Client: What is the starting design, and how does it sit on the target?

The target, a SnoaL-like domain-containing protein from Bacteroidota: MTPKNLLKALVLAVLTVNSSVAFSNNSHTPENLIKRDSTMKIQHYTEVVDNYIRFLNEKNLEGILSLFADNGSVEDPVGSKIISGKAGLREFYSGAVNIDLKLKRTGPVRVAGMEAAFPFQLLMEVNSIPTITDIIDVFRFDEEGKIVQMRAFWGPVNQRQATE

The starting binder, a 77-residue minibinder: MTLEERLRRLRDRIFDEYGSDFEARHQFRNLLFAVAEPELEDDQELLFRASAEGLREKYGDDPELREVVSEVEELRA

Backbone model:
């Protein structure tokens, strides 16, 4: 198989996608555009979730804050004082990036409308005791794809010592 | 004022004076759980007591913190 045959196969695949778009590609019909828009939205929200986890694990405060709208808020856990606005969010997440913690997503991101819910584990030491907290976060997004509200669901029964 | 309200006010005052701290916020939350929940399993009881110790280690020069933490521990005794 020569390099020209491989290039033709790649060009055909690219042209097939582009030609289908140009002439009657199902990817560009109203039904396929709706599917692609929903897929891109789900992909974006999943990327925000993965970046949130990654930035916390990397202690990247500015990365975390960049995911939030300027008027974004955090309720962690649900039932606690709501923290909102750039200064409040910076104070909250500055605390998180100054300790040794790890977040691990434990299941798929669930998307409905402009909200995403995901399960994860928080691993941290509580006075030198390695501790696992099972948490579900829910992000609500604005029209620009920024987090406008984060609610964290966890309570005492969701905590355990990590040594097993 | 209830013990729960005193604990929340103590937390807010401590964070206003010394800055917020994520582990300490978690530790105050564990004390609030201990005030609100009469029955904790062994792991949660351990984490409550570790949290009380951690708050004393970090903020134990504060007399109100020592008093309120001790009251939470006595509630659980």
């Amino acid at each position: 198989m020569t390099p020209k045959n491989l290039l033709k196969a790649l060009v055909l695949a690219v042209l097939t996608v582009n030609s289908s778009v140009a002439f009657s590609n199902n990817s560009h019909t109203p039904e396929n555009l709706i599917k692609r828009d929903s897929t891109m939205k789900i992909q974006h929200y999943t990327e925000v979730v993965d970046n949130y986890i990654r930035f916390l694990n990397e202690k990247n405060l500015e990365g975390i804050l960049s995911l939030f709208a300027d008027n974004g808020s955090v309720e962690d856990p649900v039932g606690s004082k709501i923290i909102s606005g750039k200064a409040g969010l910076r104070e909250f997440y500055s605390g998180a990036v100054n300790i040794d913690l790890k977040l691990k997503r434990t299941g798929p991101v669930r998307v409905a409308g402009m909200e995403a819910a995901f399960p994860f584990q928080l691993l941290m030491e509580v006075n030198s005791i390695p501790t696992i907290t099972d948490i579900i976060d829910v992000f609500r997004f604005d029209e620009e794809g920024k987090i406008v509200q984060m609610r964290a669901f966890w309570g005492p029964v969701n905590q355990r010592q990590a040594t097993e | 004022m209830t013990l729960e309200e005193r604990l929340r006010r103590l937390r807010d005052r401590i964070f206003d004076e010394y800055g917020s701290d994520f582990e300490a916020r978690h530790q105050f939350r564990n004390l609030l759980f201990a005030v609100a929940e009469p029955e904790l399993e062994d792991d949660q009881e351990l984490l409550f007591r570790a949290s009380a110790e951690g708050l004393r280690e970090k903020y134990g020069d504060d007399p109100e913190l020592r008093e309120v933490v001790s009251e939470v521990e006595e509630l659980r005794a």

Consultant: All structures and binding effects here are computed, not measured. The binder's second helix lays Phe22, His26 and Phe33 along a largely nonpolar target surface that includes Phe92, Met124 and Trp154. Its third helix rests Leu46 and Leu47 near the target's Ile129 and Thr131.

Client: Tell me plainly whether Arg29 to Lys with Phe33 to Ile helps or harms binding.

Consultant: The predicted harm is large. Arg29 lies against the target's Pro77 and Trp154, and Phe33 against its Trp154, Gly155 and Pro156. The variant has no reliable placement, and either mutation could be responsible.

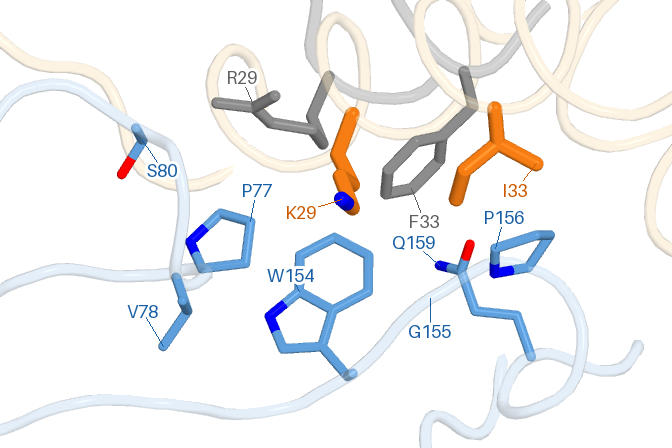
Arg29 to Lys and Phe33 to Ile near target Pro77, Trp154 and Pro156, with old side chains gray, new ones orange and target residues blue. Dashes in these pictures mark polar contacts in a single prediction; the description keeps to bonds found in a majority of the models.

Client: Is Leu46 to Phe likely to make the binder stickier?

Consultant: No, likely far less sticky. Leu46 sits on the target's Ile129, and with Phe no convincing complex forms. The ring may be too bulky there.

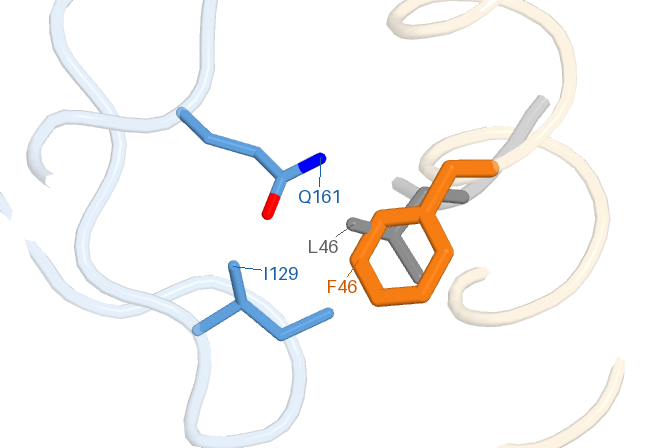
Leu46 to Phe beside target Ile129 and Gln161.

Client: Rank Phe33 to Gln against the running best.

Consultant: The running best, still the starting design, is predicted to bind far more strongly. Gln leaves the docking uncertain, suggesting that a polar amide cannot replace the ring covering target Trp154 through Pro156.

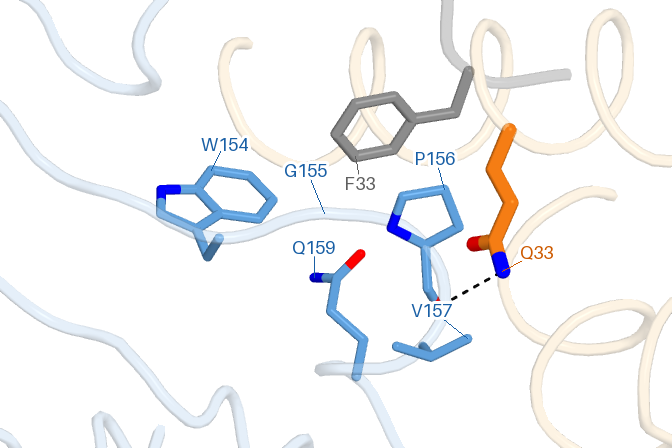
Phe33 to Gln near target Trp154, Gly155 and Pro156.

Client: Is the Gln27 to His variant a stronger binder?

Consultant: No, it is expected to bind about as well, so Gln stays. His settles against target Val126 and Asn127, which Gln only grazes, but other contacts shift both ways, and Asn30 loses its hydrogen bond to target Gln159.

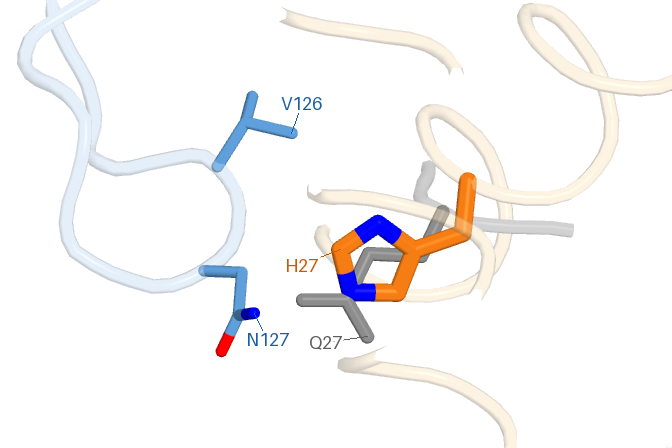
Gln27 to His beside target Val126 and Asn127.

Client: Does Glu23 to His with Phe33 to Asp weaken binding?

Consultant: Yes, greatly, in the prediction. Glu23 touches target Met124 and hydrogen-bonds to the target's Asn127 backbone, but the variant finds no dependable position. Losing Phe33 might suffice, though this step cannot separate the mutations.

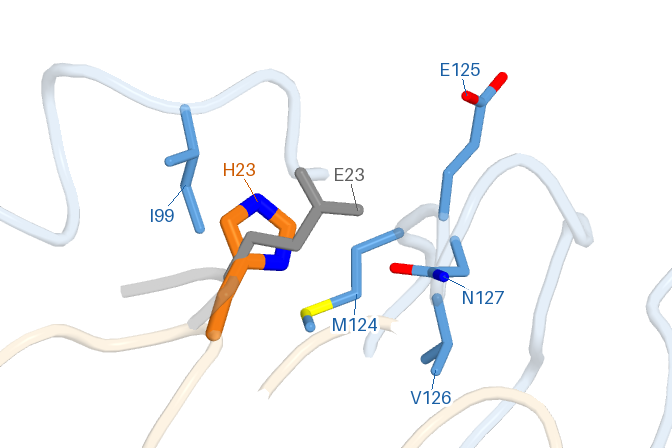
Glu23 to His near target Met124 and Asn127.

Client: Explain whether Phe22 to Arg gains or loses affinity.

Consultant: It gains predicted affinity and becomes the running best. Phe fills a nonpolar patch including target Phe92, Ile99, Leu101 and Met124. Arg keeps the Met124 contact, forms a salt bridge with target Asp76, and makes a backbone-to-backbone hydrogen bond with target Gly95. A long chain with a charged tip may suit this mixed environment.

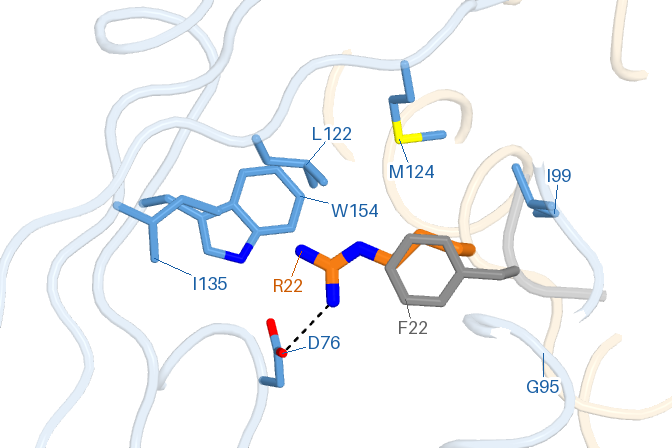
Phe22 to Arg among target Asp76, Gly95 and Met124.

Client: Does Gly54 to Leu help or harm?

Consultant: It harms predicted binding severely. Gly54 just brushes target Asn127, and with Leu there is no credible docking. There may be little room for a side chain.

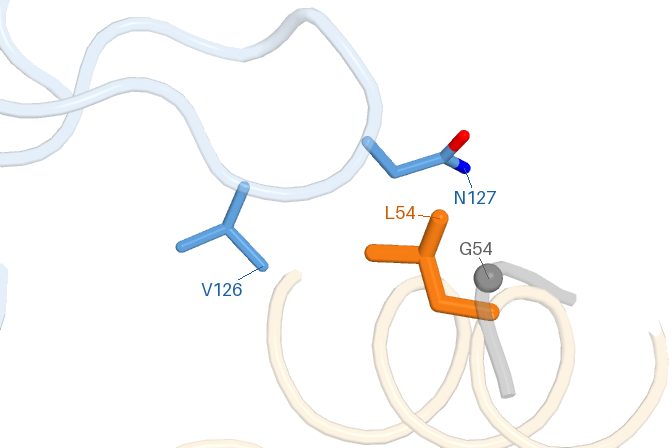
Gly54 to Leu near target Val126 and Asn127.

Client: Would Leu47 to Asn make it stickier?

Consultant: No, likely unchanged, so Leu stays. Leu contacts target Val126, Ile129, Thr131 and Gln159, while Asn only skims target Asn127. New contacts elsewhere, such as Ser20 against target Glu91 and Phe92, may compensate.

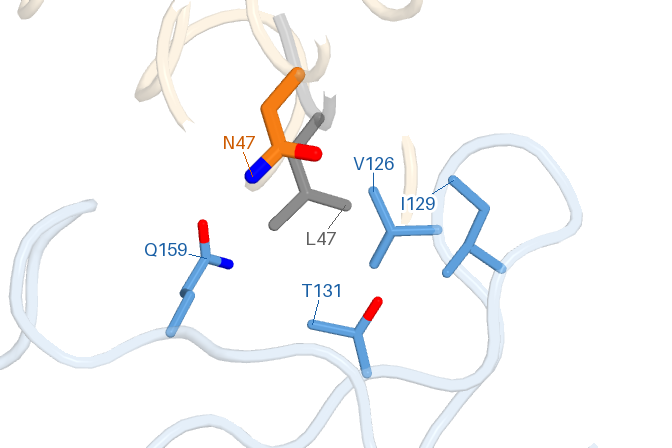
Leu47 to Asn near target Val126, Ile129 and Thr131.

Client: Which binds more strongly, Glu23 to Gln or the running best?

Consultant: The running best, by a wide computed margin. Gln keeps the target Met124 contact and Asn127 backbone bond, and adds a bond to the target's Glu125 backbone. It loses target Val126, and Arg22 loses its bond to target Gly95. These modest shifts hardly explain the drop, so the missing negative charge may matter.

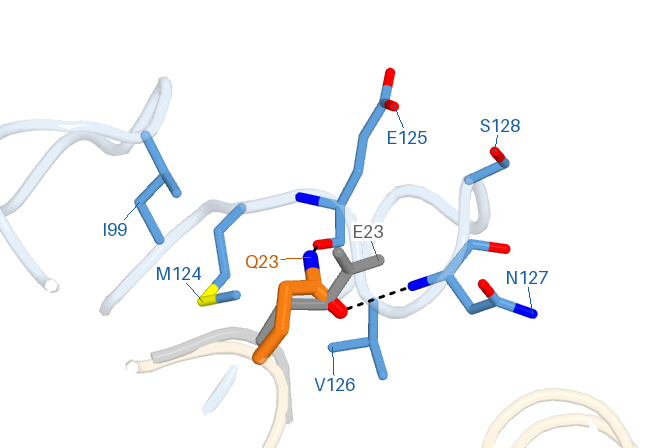
Glu23 to Gln beside target Met124, Glu125, Val126 and Asn127.

Client: Does Asp16 to Gly with Arg22 to Tyr give a stronger binder?

Consultant: No, a weaker one in the model. Gly gives up Asp16's salt bridge to target Lys81. Tyr covers the nonpolar patch much as Phe does, forfeiting Arg22's links to target Asp76 and Gly95. Either loss could count.

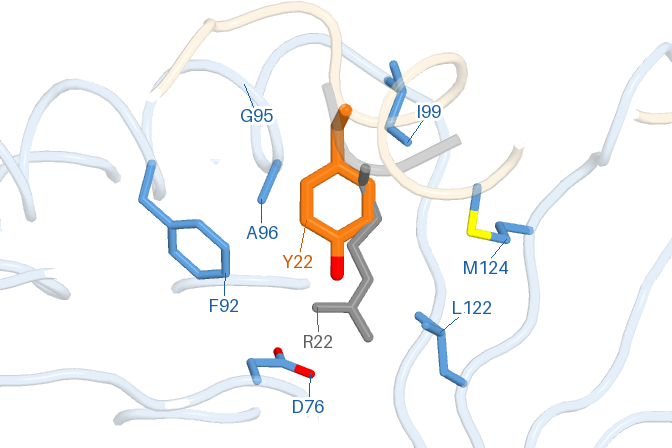
Arg22 to Tyr near target Asp76, Phe92 and Ile99.

Client: Does His26 to Lys weaken binding?

Consultant: Yes, the predicted loss is large. His nestles among target Met124, Thr133 and Trp154 and hydrogen-bonds to target Gln159. With Lys the placement becomes unreliable, perhaps because this sheltered spot accepts a long, charged chain poorly.

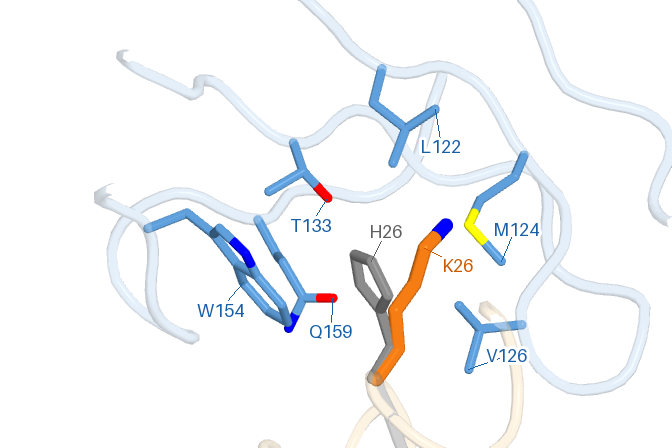
His26 to Lys, overlaid on the earlier design's pose, near target Met124, Trp154 and Gln159.

Client: Is affinity gained or lost with Arg22 to Phe plus His26 to Phe?

Consultant: Predicted affinity is lost. Phe22 again trades polar links for nonpolar packing. Phe26 keeps His26's packing and adds target Leu122, but cannot hydrogen-bond to target Gln159. Since Phe22 already trails Arg, Phe26's own effect is unclear.

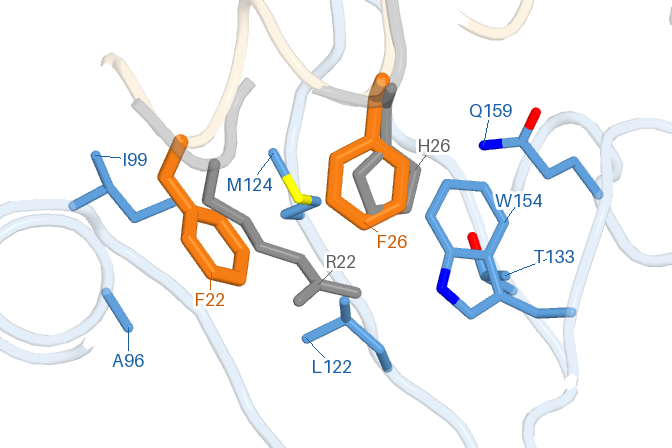
Arg22 to Phe and His26 to Phe near target Ile99, Met124 and Trp154.

Client: Plainly, is Arg25 to Val a help or a harm?

Consultant: A predicted harm. Arg25 leans on target Phe92 and hydrogen-bonds to the target's Asp76 backbone. Val touches only target Trp154, and presumably lacks the reach as well as the hydrogen-bond donor.

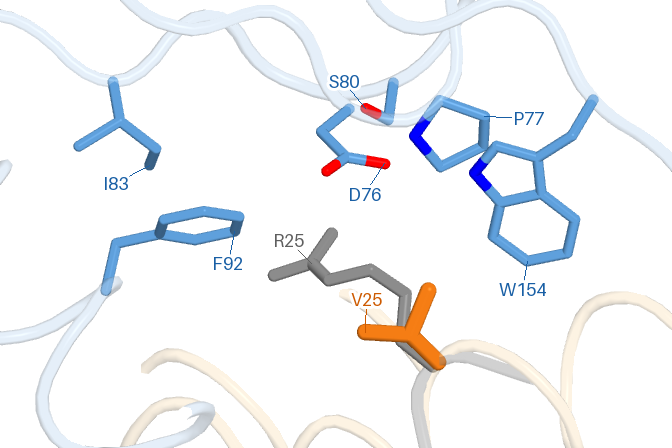
Arg25 to Val near target Asp76, Phe92 and Trp154.

Client: Is His26 to Asn with Gln27 to Met likely to be stickier?

Consultant: Yes, likely stickier, and both join the running best. Asn keeps the hydrogen bond to target Gln159 and packs against target Val126 and Trp154. Met rests on target Val126 and Asn127, which Gln hardly reaches. Neither can take sole credit. Arg22 meanwhile exchanges its salt bridge for contact with target Leu122, so that bridge seems dispensable.

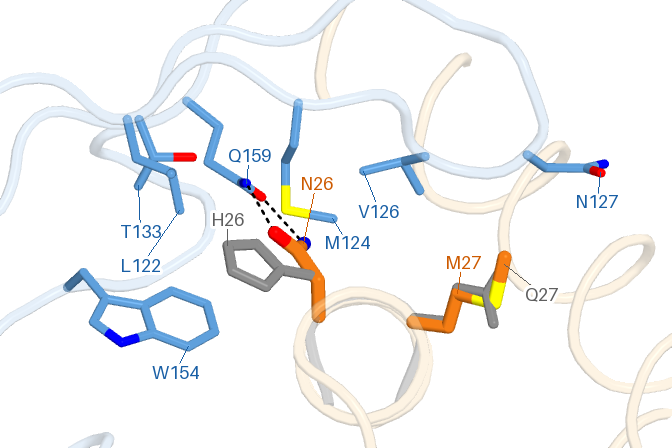
His26 to Asn and Gln27 to Met near target Val126, Asn127, Trp154 and Gln159.

Client: Rank Arg8 to His plus Leu47 to His against the running best.

Consultant: They look equivalent in the prediction, so neither mutation is kept. Position 8 has no lasting target contact either way. His47 gives up target Val126 and Ile129, but hydrogen-bonds to target Thr131 and touches its Gln159 and Arg160, apparently an even trade.

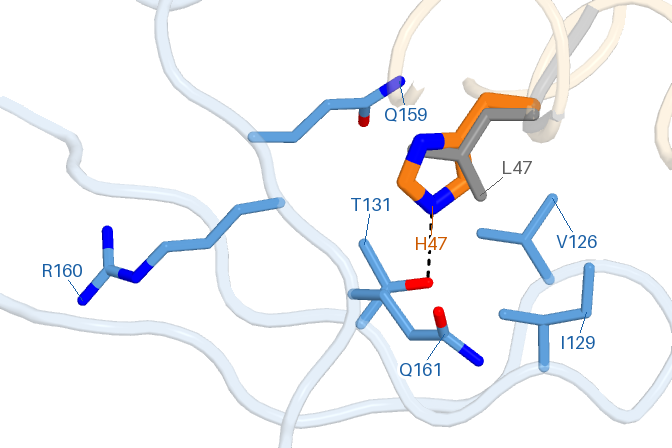
Leu47 to His near target Thr131, Gln159 and Arg160.

Client: Is the variant with Arg8 to Ser and Gly54 to Arg a stronger binder?

Consultant: No, it is predicted to be far weaker. Ser8 stays clear of the target. Arg54 presses against target Asn127, while Glu23 loses its bond to that residue's backbone and its contact with target Val126. Crowding at 54 is the likelier cause, as with Leu, though it is not isolated here.

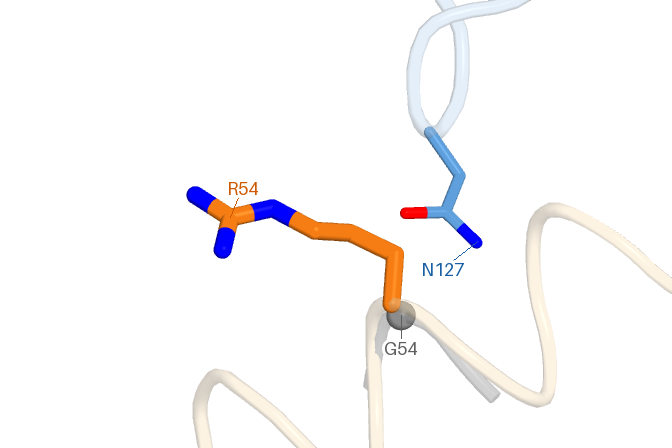
Gly54 to Arg beside target Asn127.

Client: Does Arg8 to Lys weaken binding?

Consultant: No, modelled binding looks unaffected, and Arg stays. Both are positively charged, and neither holds a steady contact with the target.

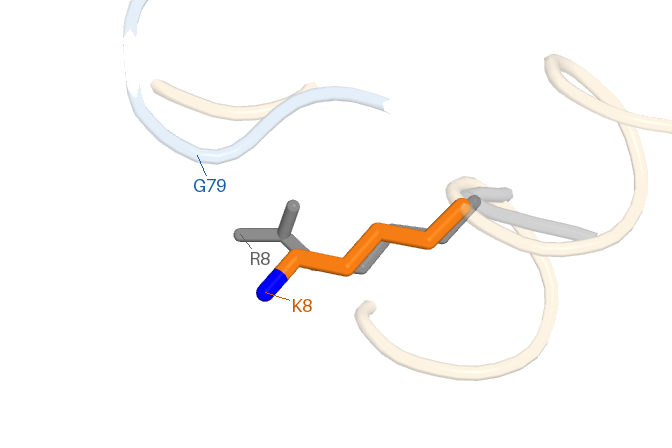
Arg8 to Lys with target Gly79.

Client: Does Arg29 to Glu gain or lose affinity?

Consultant: It gains predicted affinity and is kept. Arg lies against target Trp154 and Pro156, and Glu against target Trp154 and Pro77. Arg25 also loses a salt bridge to target Asp76, so the contacts leave the gain unexplained.

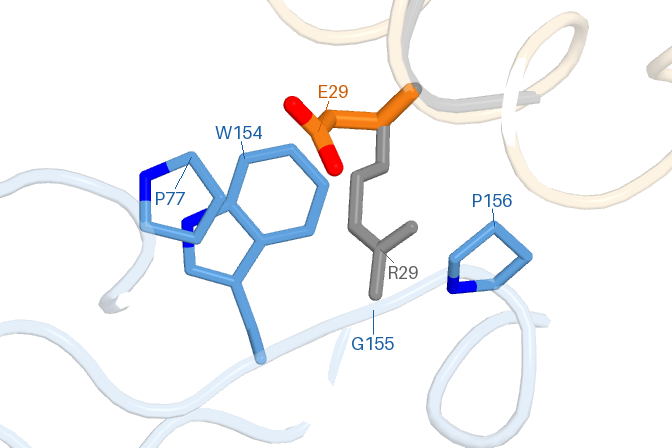
Arg29 to Glu near target Pro77, Trp154 and Pro156.

Client: Which design is best overall, and what does this target want?

Consultant: The best carries Phe22 to Arg, His26 to Asn, Gln27 to Met and Arg29 to Glu. It is predicted to bind far better than the start, with a confidently modelled interface.

Its sequence: MTLEERLRRLRDRIFDEYGSDREARNMFENLLFAVAEPELEDDQELLFRASAEGLREKYGDDPELREVVSEVEELRA

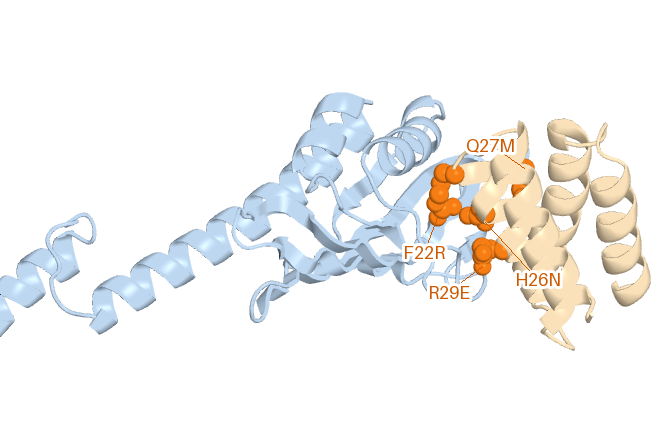
The final complex, with the target pale blue, the binder pale orange and side chains that differ from the start as orange spheres.

Consultant: The predictions favor an interface carried mainly by the binder's second helix. They favor Arg over an aromatic ring at 22, Glu at 23 by the target's Asn127 backbone, and long Arg at 25 against target Phe92. At 26 they favor a compact hydrogen-bonding partner for target Gln159, with Asn26 and Met27 best as a pair. Glu suits 29 beside target Trp154, and Phe suits 33 over target Pro156.

On the third helix, they favor Leu46 against target Ile129 and tiny Gly54 beside target Asn127. Position 47 appears to tolerate polar residues, and position 8 seems to matter little. They disfavor added bulk at 46 or 54, Gln at 23, Val at 25, Lys at 26 and giving up the ring at 33.